# Nanobody mutants against UPF0102 protein E6H06_13790

The target is UPF0102 protein E6H06_13790 from Bacteroidota.

Target sequence: MASHNQLGKEAEQMAVNYLVEKGYEILHCNWRYSRYEIDIIGKKNNLLRIIEVKSLKTSDLRYPEESVTRKKFRFLLKAADEFLFQNQQYRHVQFDILSIVLHPEKEPEYFLIEDVFL

Starting nanobody, numbered sequentially along the chain: QLQLVESGGGLVQPGGSLRLSCAASGFPFGFFVMAWVRQPHGKGLEYIAAISFLGKTTWYSDSVKGRFTISRDNAKNTLYLQMNSLKPEDTAMYYCAKTDGSDDVEELQGYKGQGTQVTVSS

Structure prediction before any mutation:
């Protein structure tokens, strides 16, 4: 069984492949600065996107903790502000969530929510 | 539903100052980059200032840079524009706007308030 770090890394590569297929241009994977982390930063329709990636197993769907919490979004806001400060050609970024549901017997399922605050 | 209510406009002499406020409701204010745009009478909208989610980054058009200061108070869901050294060419209707990342001010029509008039005249 893969470690939590290895599973997260694999899920992020799956996310990249999926997002490219859906027309995203990927700018950064695992963007880090100081304590800030952003899973994926990309572009679609000339709009910058911060994508939080979740991977879930079908057995984990019975737990209510699978949504991105408000505390996590507060952290993402700080990271987004820092990214915009370092990259002032951009004025805004939209927040997307990609959930990847892993199945033991079939291909993964992908659920993309664009612009989660709209 | 989204509501943006601008206030603080008025008549002022050249060289004067005004502070505009924009009260926001109906959306999670702190998760959006906010902007001020203006429309002089008989002209199109002009994008004049923007501010990032927590205020770390601001952007200004060349026409207002050094004279205007955008700020926000996320605890009060309020956006501000401090306007100093006002000139007659600053006369316009001023609007607060929730941005979608586009520089195209015409796409902000559904995301701006009713506006507040600023008139700079002797």
């Amino acid at each position: 069984m893969a470690s939590h770090n290895q599973l997260g890394k694999e899920a992020e590569q799956m996310a990249v492949n999926y997002l490219v297929e859906k027309g995203y241009e990927i700018l950064h994977c695992n963007w880090r600065y100081s304590r800030y982390e952003i899973d994926i930063i990309g572009k679609k329709n000339n709009l910058l996107r911060i994508i939080e990636v979740k991977s879930l197993k079908t057995s984990d769907l019975r737990y209510p903790e699978e949504s991105v919490t408000r505390k996590k979004f507060r952290f993402l806001l700080k990271a987004a502000d820092e990214f915009l400060f370092q990259n002032q050609q951009y004025r805004h970024v939209q927040f997307d969530i990609l959930s990847i549901v892993l199945h033991p017997e079939k291909e993964p399922e992908y659920f993309l929510i664009e612009d989660v605050f709209l | 539903q989204l509501q943006l209510v601008e206030s603080g406009g008025g008549l002022v002499q050249p060289g004067g100052s005004l502070r505009l406020s924009c009260a926001a409701s109906g959306f999670p204010f702190g998760f959006f980059v906010m902007a001020w745009v203006r429309q002089p009478h008989g002209k199109g909208l002009e994008y004049i200032a923007a501010i990032s989610f927590l205020g770390k980054t601001t952007w200004y058009s060349d026409s207002v840079k050094g004279r205007f200061t955008i700020s926000r108070d996320n605890a009060k869901n309020t956006l501000y524009l401090q306007m100093n050294s006002l000139k007659p060419e600053d006369t316009a209707m001023y609007y607060c706007a929730k941005t979608d990342g586009s520089d195209d001010v015409e796409e902000l029509q559904g995301y701006k308030g009713q506006g507040t008039q600023v008139t700079v005249s002797s």

Every structure and binding outcome described here is computed rather than measured.

## The CDR1 and CDR2 contacts

Mutant 1 combines F32H and F53P. Binder Phe32 rests on target Phe117, while Phe53 touches target Leu77, Ala80, Leu84, His92, Val93 and Phe95 and makes a backbone hydrogen bond to Asp81. The pair is expected to help and becomes the baseline. His32 keeps the packing and adds a hydrogen bond to the target's Phe117 backbone, whereas Pro53 retains only Leu77 and Val93. The new bond or a stiffer loop may outweigh the lost contacts.

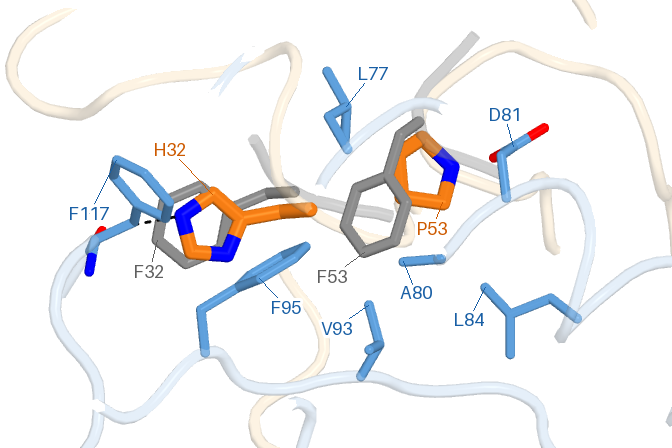
F53P and F32H are shown with old side chains in gray, new ones in orange and target residues, including Leu77, Val93 and Phe117, in blue. Dashes in these pictures mark polar contacts in a single prediction; only those that persist from model to model count as bonds in the text.

Mutant 2 adds P28N and T57A, at positions touching target Phe117 and Gln88, respectively. This too is expected to help, and both mutations are carried forward. Binder Asn28 hydrogen-bonds to the backbone of target Phe117 and Leu118, and Ala57 lies against target Leu84 and Phe85. Binder Gly55 gains a backbone bond to target Asp81, although His32 loses its packing. Either the added bonds or the nonpolar fit could account for the gain.

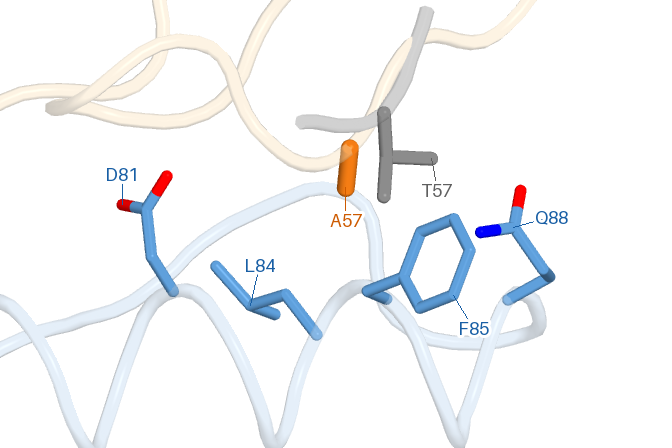
T57A is shown beside target Asp81, Leu84, Phe85 and Gln88.

## Binder positions 52 and 59

Mutant 3 carries S52Y and W59Q. Binder Ser52 hydrogen-bonds to target Asp81, and Trp59 lies against target Leu84, Gln88, Tyr90 and Arg91, with hydrogen bonds to Gln88. The change is expected to hurt greatly. The nanobody adopts another pose, with Tyr52 on target Leu7, Glu10 and Leu102 and Gln59 on target Met1 and Ala2. The original site probably cannot accommodate the tyrosine, the loss of the indole ring, or both.

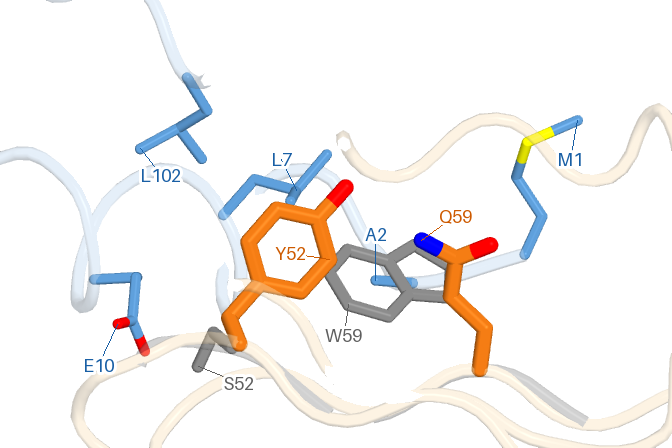
W59Q and S52Y appear near target Met1, Ala2, Leu7, Glu10 and Leu102, with the old binder superimposed on the new pose.

Mutant 4 replaces the same two residues through S52V and W59T. A large loss is again expected, and the nanobody cannot be placed reliably. Valine lacks the hydroxyl that bonds to target Asp81, and threonine covers much less surface than tryptophan, so either could be responsible.

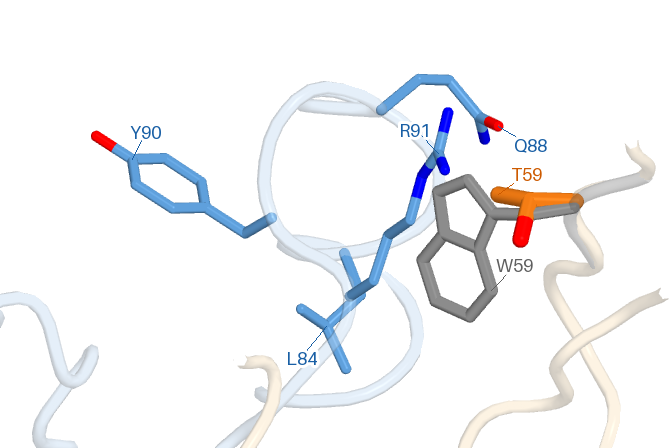
W59T is overlaid on the baseline pose near target Leu84, Gln88, Tyr90 and Arg91.

In mutant 5, the same serine and tryptophan undergo S52D and W59L. This pair is expected to hurt severely as well, and yields no dependable pose. A carboxylate at binder position 52 would plausibly repel target Asp81, while leucine cannot reproduce the hydrogen bonding of an indole.

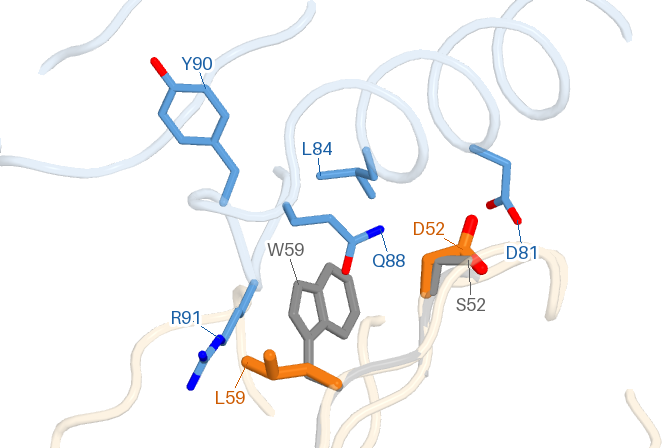
W59L and S52D are overlaid on the baseline pose near target Asp81, Leu84, Gln88 and Arg91.

## The target's Phe117 patch, Asp81 helix and His92 loop

Mutant 6 introduces N28Y and D100L. Binder Asn28 rests on target Phe117 and bonds to the backbone there and at Leu118, while Asp100 only grazes target Leu47 and His92. The mutations are expected to help, and both enter the baseline. Tyr28 keeps the packing without the hydrogen bonds, and Leu100 remains peripheral. The contacts do not explain the gain, though removing a negative charge might contribute.

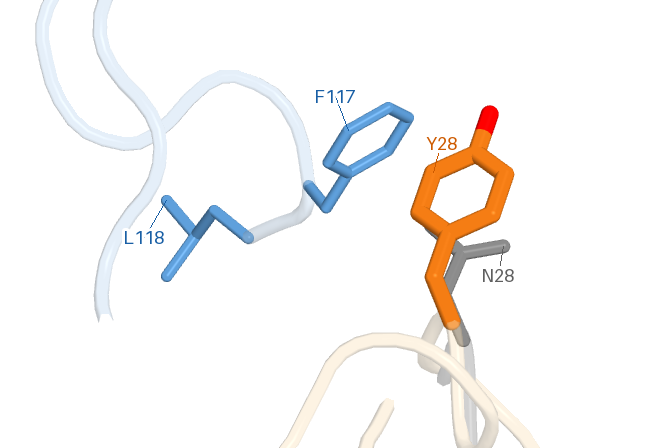
N28Y is shown beside target Phe117 and Leu118.

Mutant 7 pairs Y28R with L54I. Binder Tyr28 lies on target Phe117, and Leu54 meets target Leu77, Lys78 and Asp81, with a backbone bond to the last. Together the mutations are expected to hurt badly. Arg28 scarcely reaches Phe117, while Ile54 keeps the leucine's contacts. The charge at 28 or branching close to the backbone at 54 may be unfavorable.

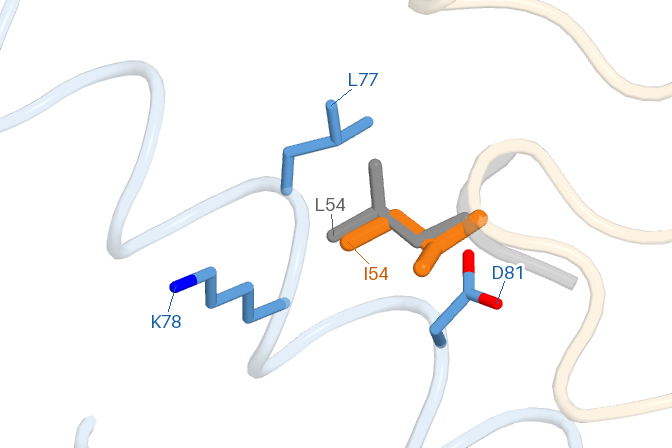
L54I is shown against target Leu77, Lys78 and Asp81.

Mutant 8 carries F31L and L100M. Binder Phe31 sits among target Phe73, Leu77, Phe95 and Phe117, while Leu100 skims target Leu47 and His92. The pair is expected to hurt. Leu31 loses Phe95, and Met100 only brushes target Leu47 and Asp115. The likelier cause is that leucine fills this largely aromatic patch less well than a ring does.

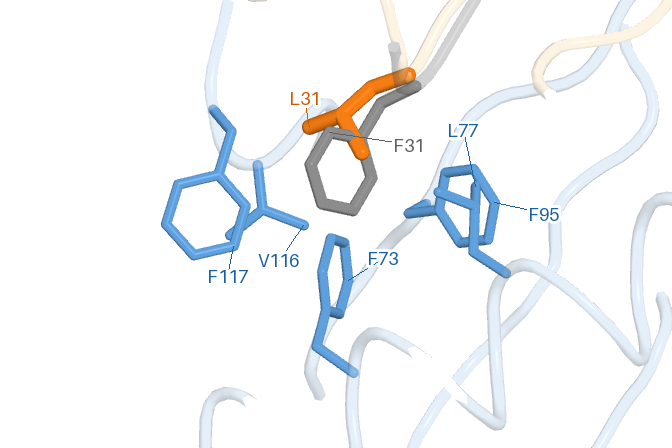
F31L is shown among target Phe73, Leu77, Phe95 and Phe117.

In mutant 9, P53L replaces the proline against target Leu77 and Val93, and S102A replaces a serine just reaching target Arg91. Little change is expected, so the baseline stands. Binder Leu53 adds target Phe95 and a backbone bond to Asp81, but Ala57 loses target Leu84 and Ala102 stays marginal. These gains and losses may cancel.

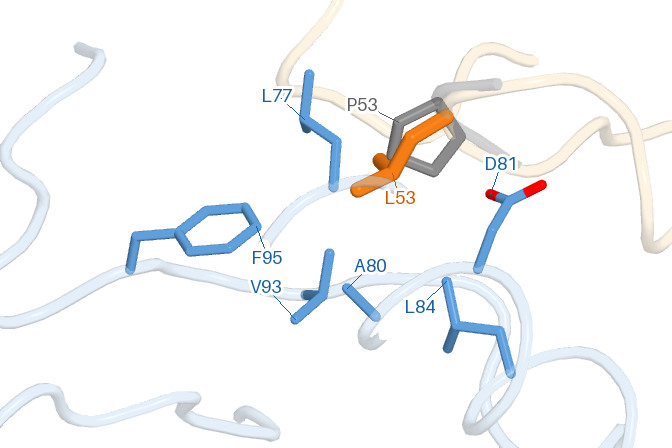
P53L is shown with target Leu77, Asp81, Val93 and Phe95.

Mutant 10 combines F31R, in the target's aromatic patch, with L54I, against target Leu77, Lys78 and Asp81. It is expected to hurt considerably. Binder Arg31 loses target Phe73 and Phe95, Ile54 preserves its contacts, and Thr99 loses a bond to the backbone of target Arg91. A charge probably suits the nonpolar patch poorly, although L54I, shared with mutant 7, is also suspect.

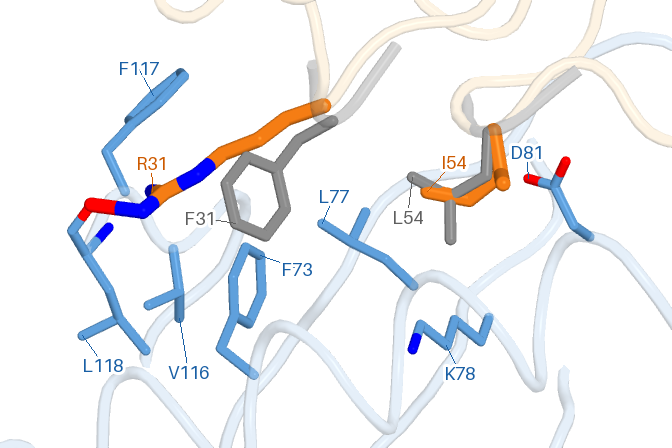
F31R and L54I are shown with target Phe73, Leu77, Lys78, Asp81 and Phe117.

Mutant 11 contains Y28F and K56S. Binder Tyr28 contacts target Phe117, while Lys56 lies along target Asp81, Glu82 and Phe85 and forms a salt bridge with Glu82. Predicted binding is about the same, and neither mutation is kept. Phe28 maintains the packing. Ser56 gives up Glu82 and Phe85 but supplements its backbone bond to Asp81 with a side-chain bond, which may compensate.

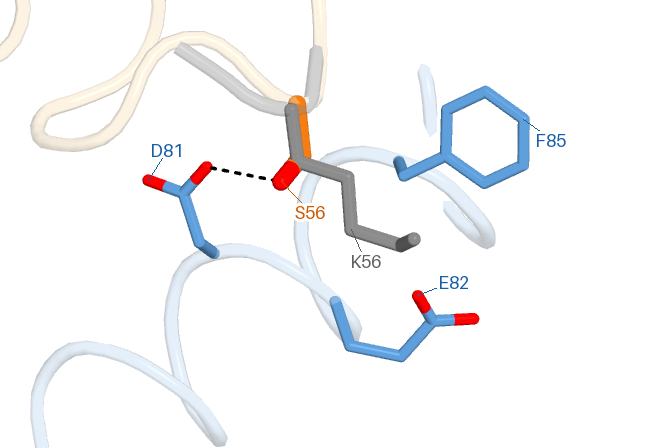
K56S is shown beside target Asp81, Glu82 and Phe85.

Mutant 12 applies Y28N to the ring on target Phe117 and L100K to the leucine near target Leu47 and His92. It is expected neither to help nor to hurt, and the baseline remains. Both new side chains make only glancing contact. Because this sequence differs from mutant 2 only by lysine in place of binder Asp100, the gain in mutant 6 may owe more to losing aspartate than to adding tyrosine.

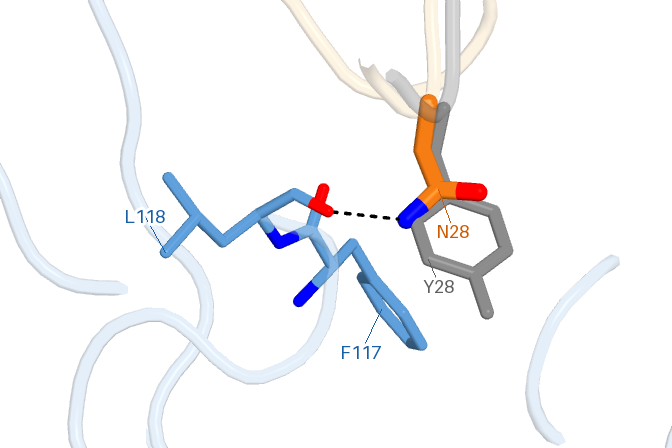
Y28N is shown next to target Phe117 and Leu118.

## The center and rim of the interface

Mutant 13 joins F31T and S52Y. Binder Phe31 occupies the aromatic patch, and Ser52 bonds to target Asp81 while touching Leu84. The combination is expected to hurt greatly, and no reliable pose emerges. Threonine may underfill the patch, and tyrosine may crowd the target helix.

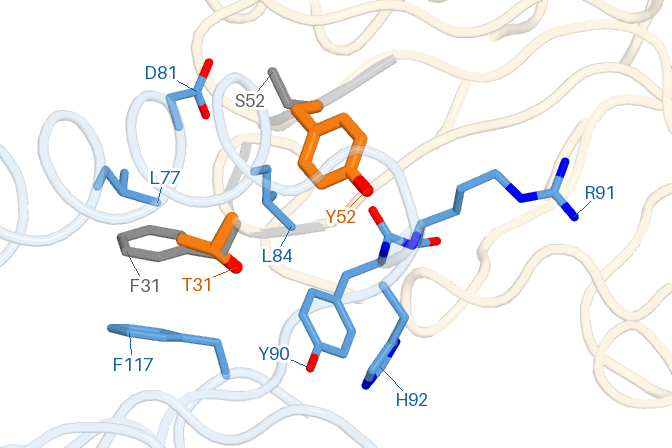
F31T and S52Y are overlaid on the baseline pose near target Leu77, Asp81, Leu84 and Phe117.

In mutant 14, L100W and S102L alter residues in faint contact with the target, the first at Leu47 and His92 and the second at Arg91. The expected effect is negligible, and neither is retained. Binder Trp100 hardly meets Leu47, while binder Leu102 settles against target Asn46 and His92. This rim appears to accept bulk without rewarding it.

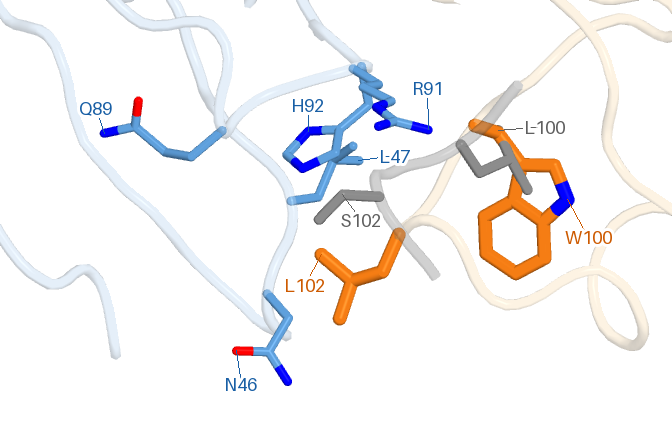
S102L and L100W are shown near target Asn46, Leu47, Arg91 and His92.

Mutant 15 carries P53K and G55N. Binder Pro53 touches target Leu77 and Val93, and the Gly55 backbone bonds to target Asp81. These mutations are expected to hurt severely, leaving the pose unresolved. Lysine may bury a charge among nonpolar residues, and the turn may need glycine's conformational freedom.

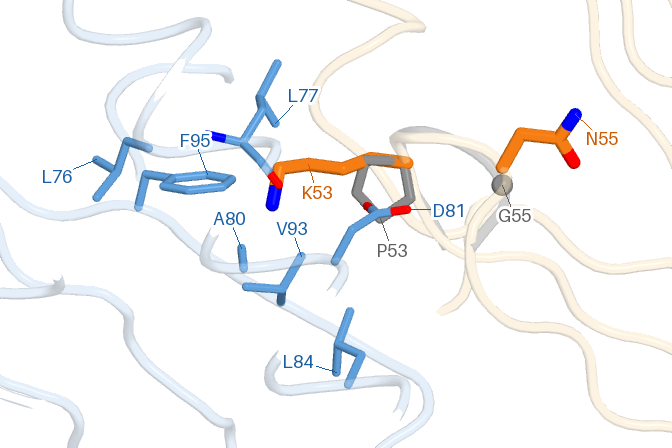
P53K and G55N are overlaid on the baseline pose near target Leu77, Asp81, Val93 and Phe95.

Mutant 16 combines V33W and W59N. Binder Val33 lies against target Arg91 and His92, and Trp59 spans target Leu84, Gln88, Tyr90 and Arg91. A heavy penalty is expected, with no trustworthy placement. Crowding at 33 or loss of the broad ring at 59 could each disturb contact with this target loop.

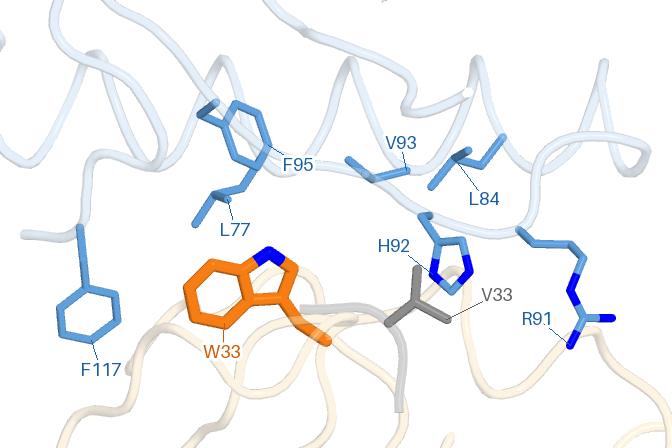
V33W is shown with target residues including Arg91, His92 and Val93.

Mutant 17 makes P53E, facing target Leu77 and Val93, and A57G, facing target Leu84 and Phe85. The pair is expected to hurt greatly, and its pose is uncertain. As with lysine, a charge at 53 is probably unwelcome, while glycine removes the methyl group that meets the helix.

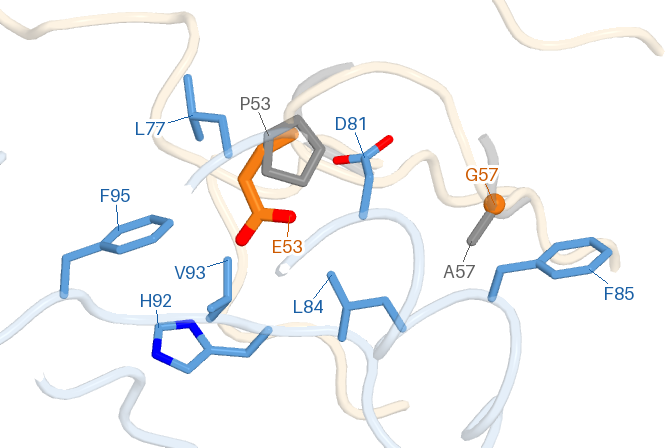
P53E and A57G are overlaid on the baseline pose near target Leu77, Leu84, Phe85 and Val93.

Mutant 18 introduces H32I and L54Y. Binder His32 bonds to the backbone of target Phe117, and Leu54 rests on target Leu77, Lys78 and Asp81. The change is expected to hurt. Ile32 loses the bond, Tyr54 loses Leu77, and binder Pro53 loses target Val93. Binder Thr99 also shifts its hydrogen bond from target Arg91 to His92. The missing bond at 32 and the looser nonpolar packing are both plausible causes.

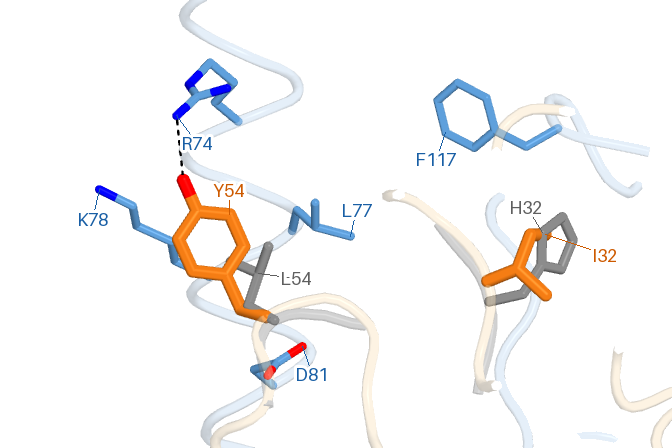
L54Y and H32I are shown with target Leu77, Lys78, Asp81 and Phe117.

## The whole interface

The best design overall is mutant 6, which carries P28Y, F32H, F53P, T57A and D100L relative to the start. Its interface is confidently modelled, and the mutations together are expected to help greatly.

Final sequence: QLQLVESGGGLVQPGGSLRLSCAASGFYFGFHVMAWVRQPHGKGLEYIAAISPLGKATWYSDSVKGRFTISRDNAKNTLYLQMNSLKPEDTAMYYCAKTLGSDDVEELQGYKGQGTQVTVSS

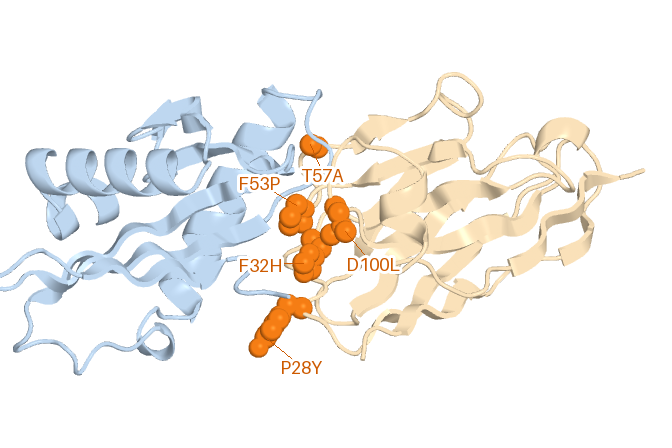
The final complex is shown with the target in pale blue, the binder in pale orange and side chains that differ from the start as orange spheres.

The predictions favor a binder that surrounds target Asp81 with hydrogen bonds, from Ser52 and the backbone of residues 54 to 56, and covers the nonpolar surface nearby. On the binder, they favor phenylalanine at 31 for the aromatic patch, hydrogen-bonding histidine at 32, proline or leucine at 53, leucine at 54, glycine at 55 and alanine at 57. Compact Val33 and broad Trp59 suit the target loop around Arg91. Binder positions 28, 56, 100 and 102 are more permissive, though arginine at 28 and aspartate at 100 appear unfavorable.

The predictions disfavor charge at 31 or 53, isoleucine or tyrosine at 54, and replacement of Ser52 or Trp59. Since the mutations come in pairs, these single-position preferences remain inferences.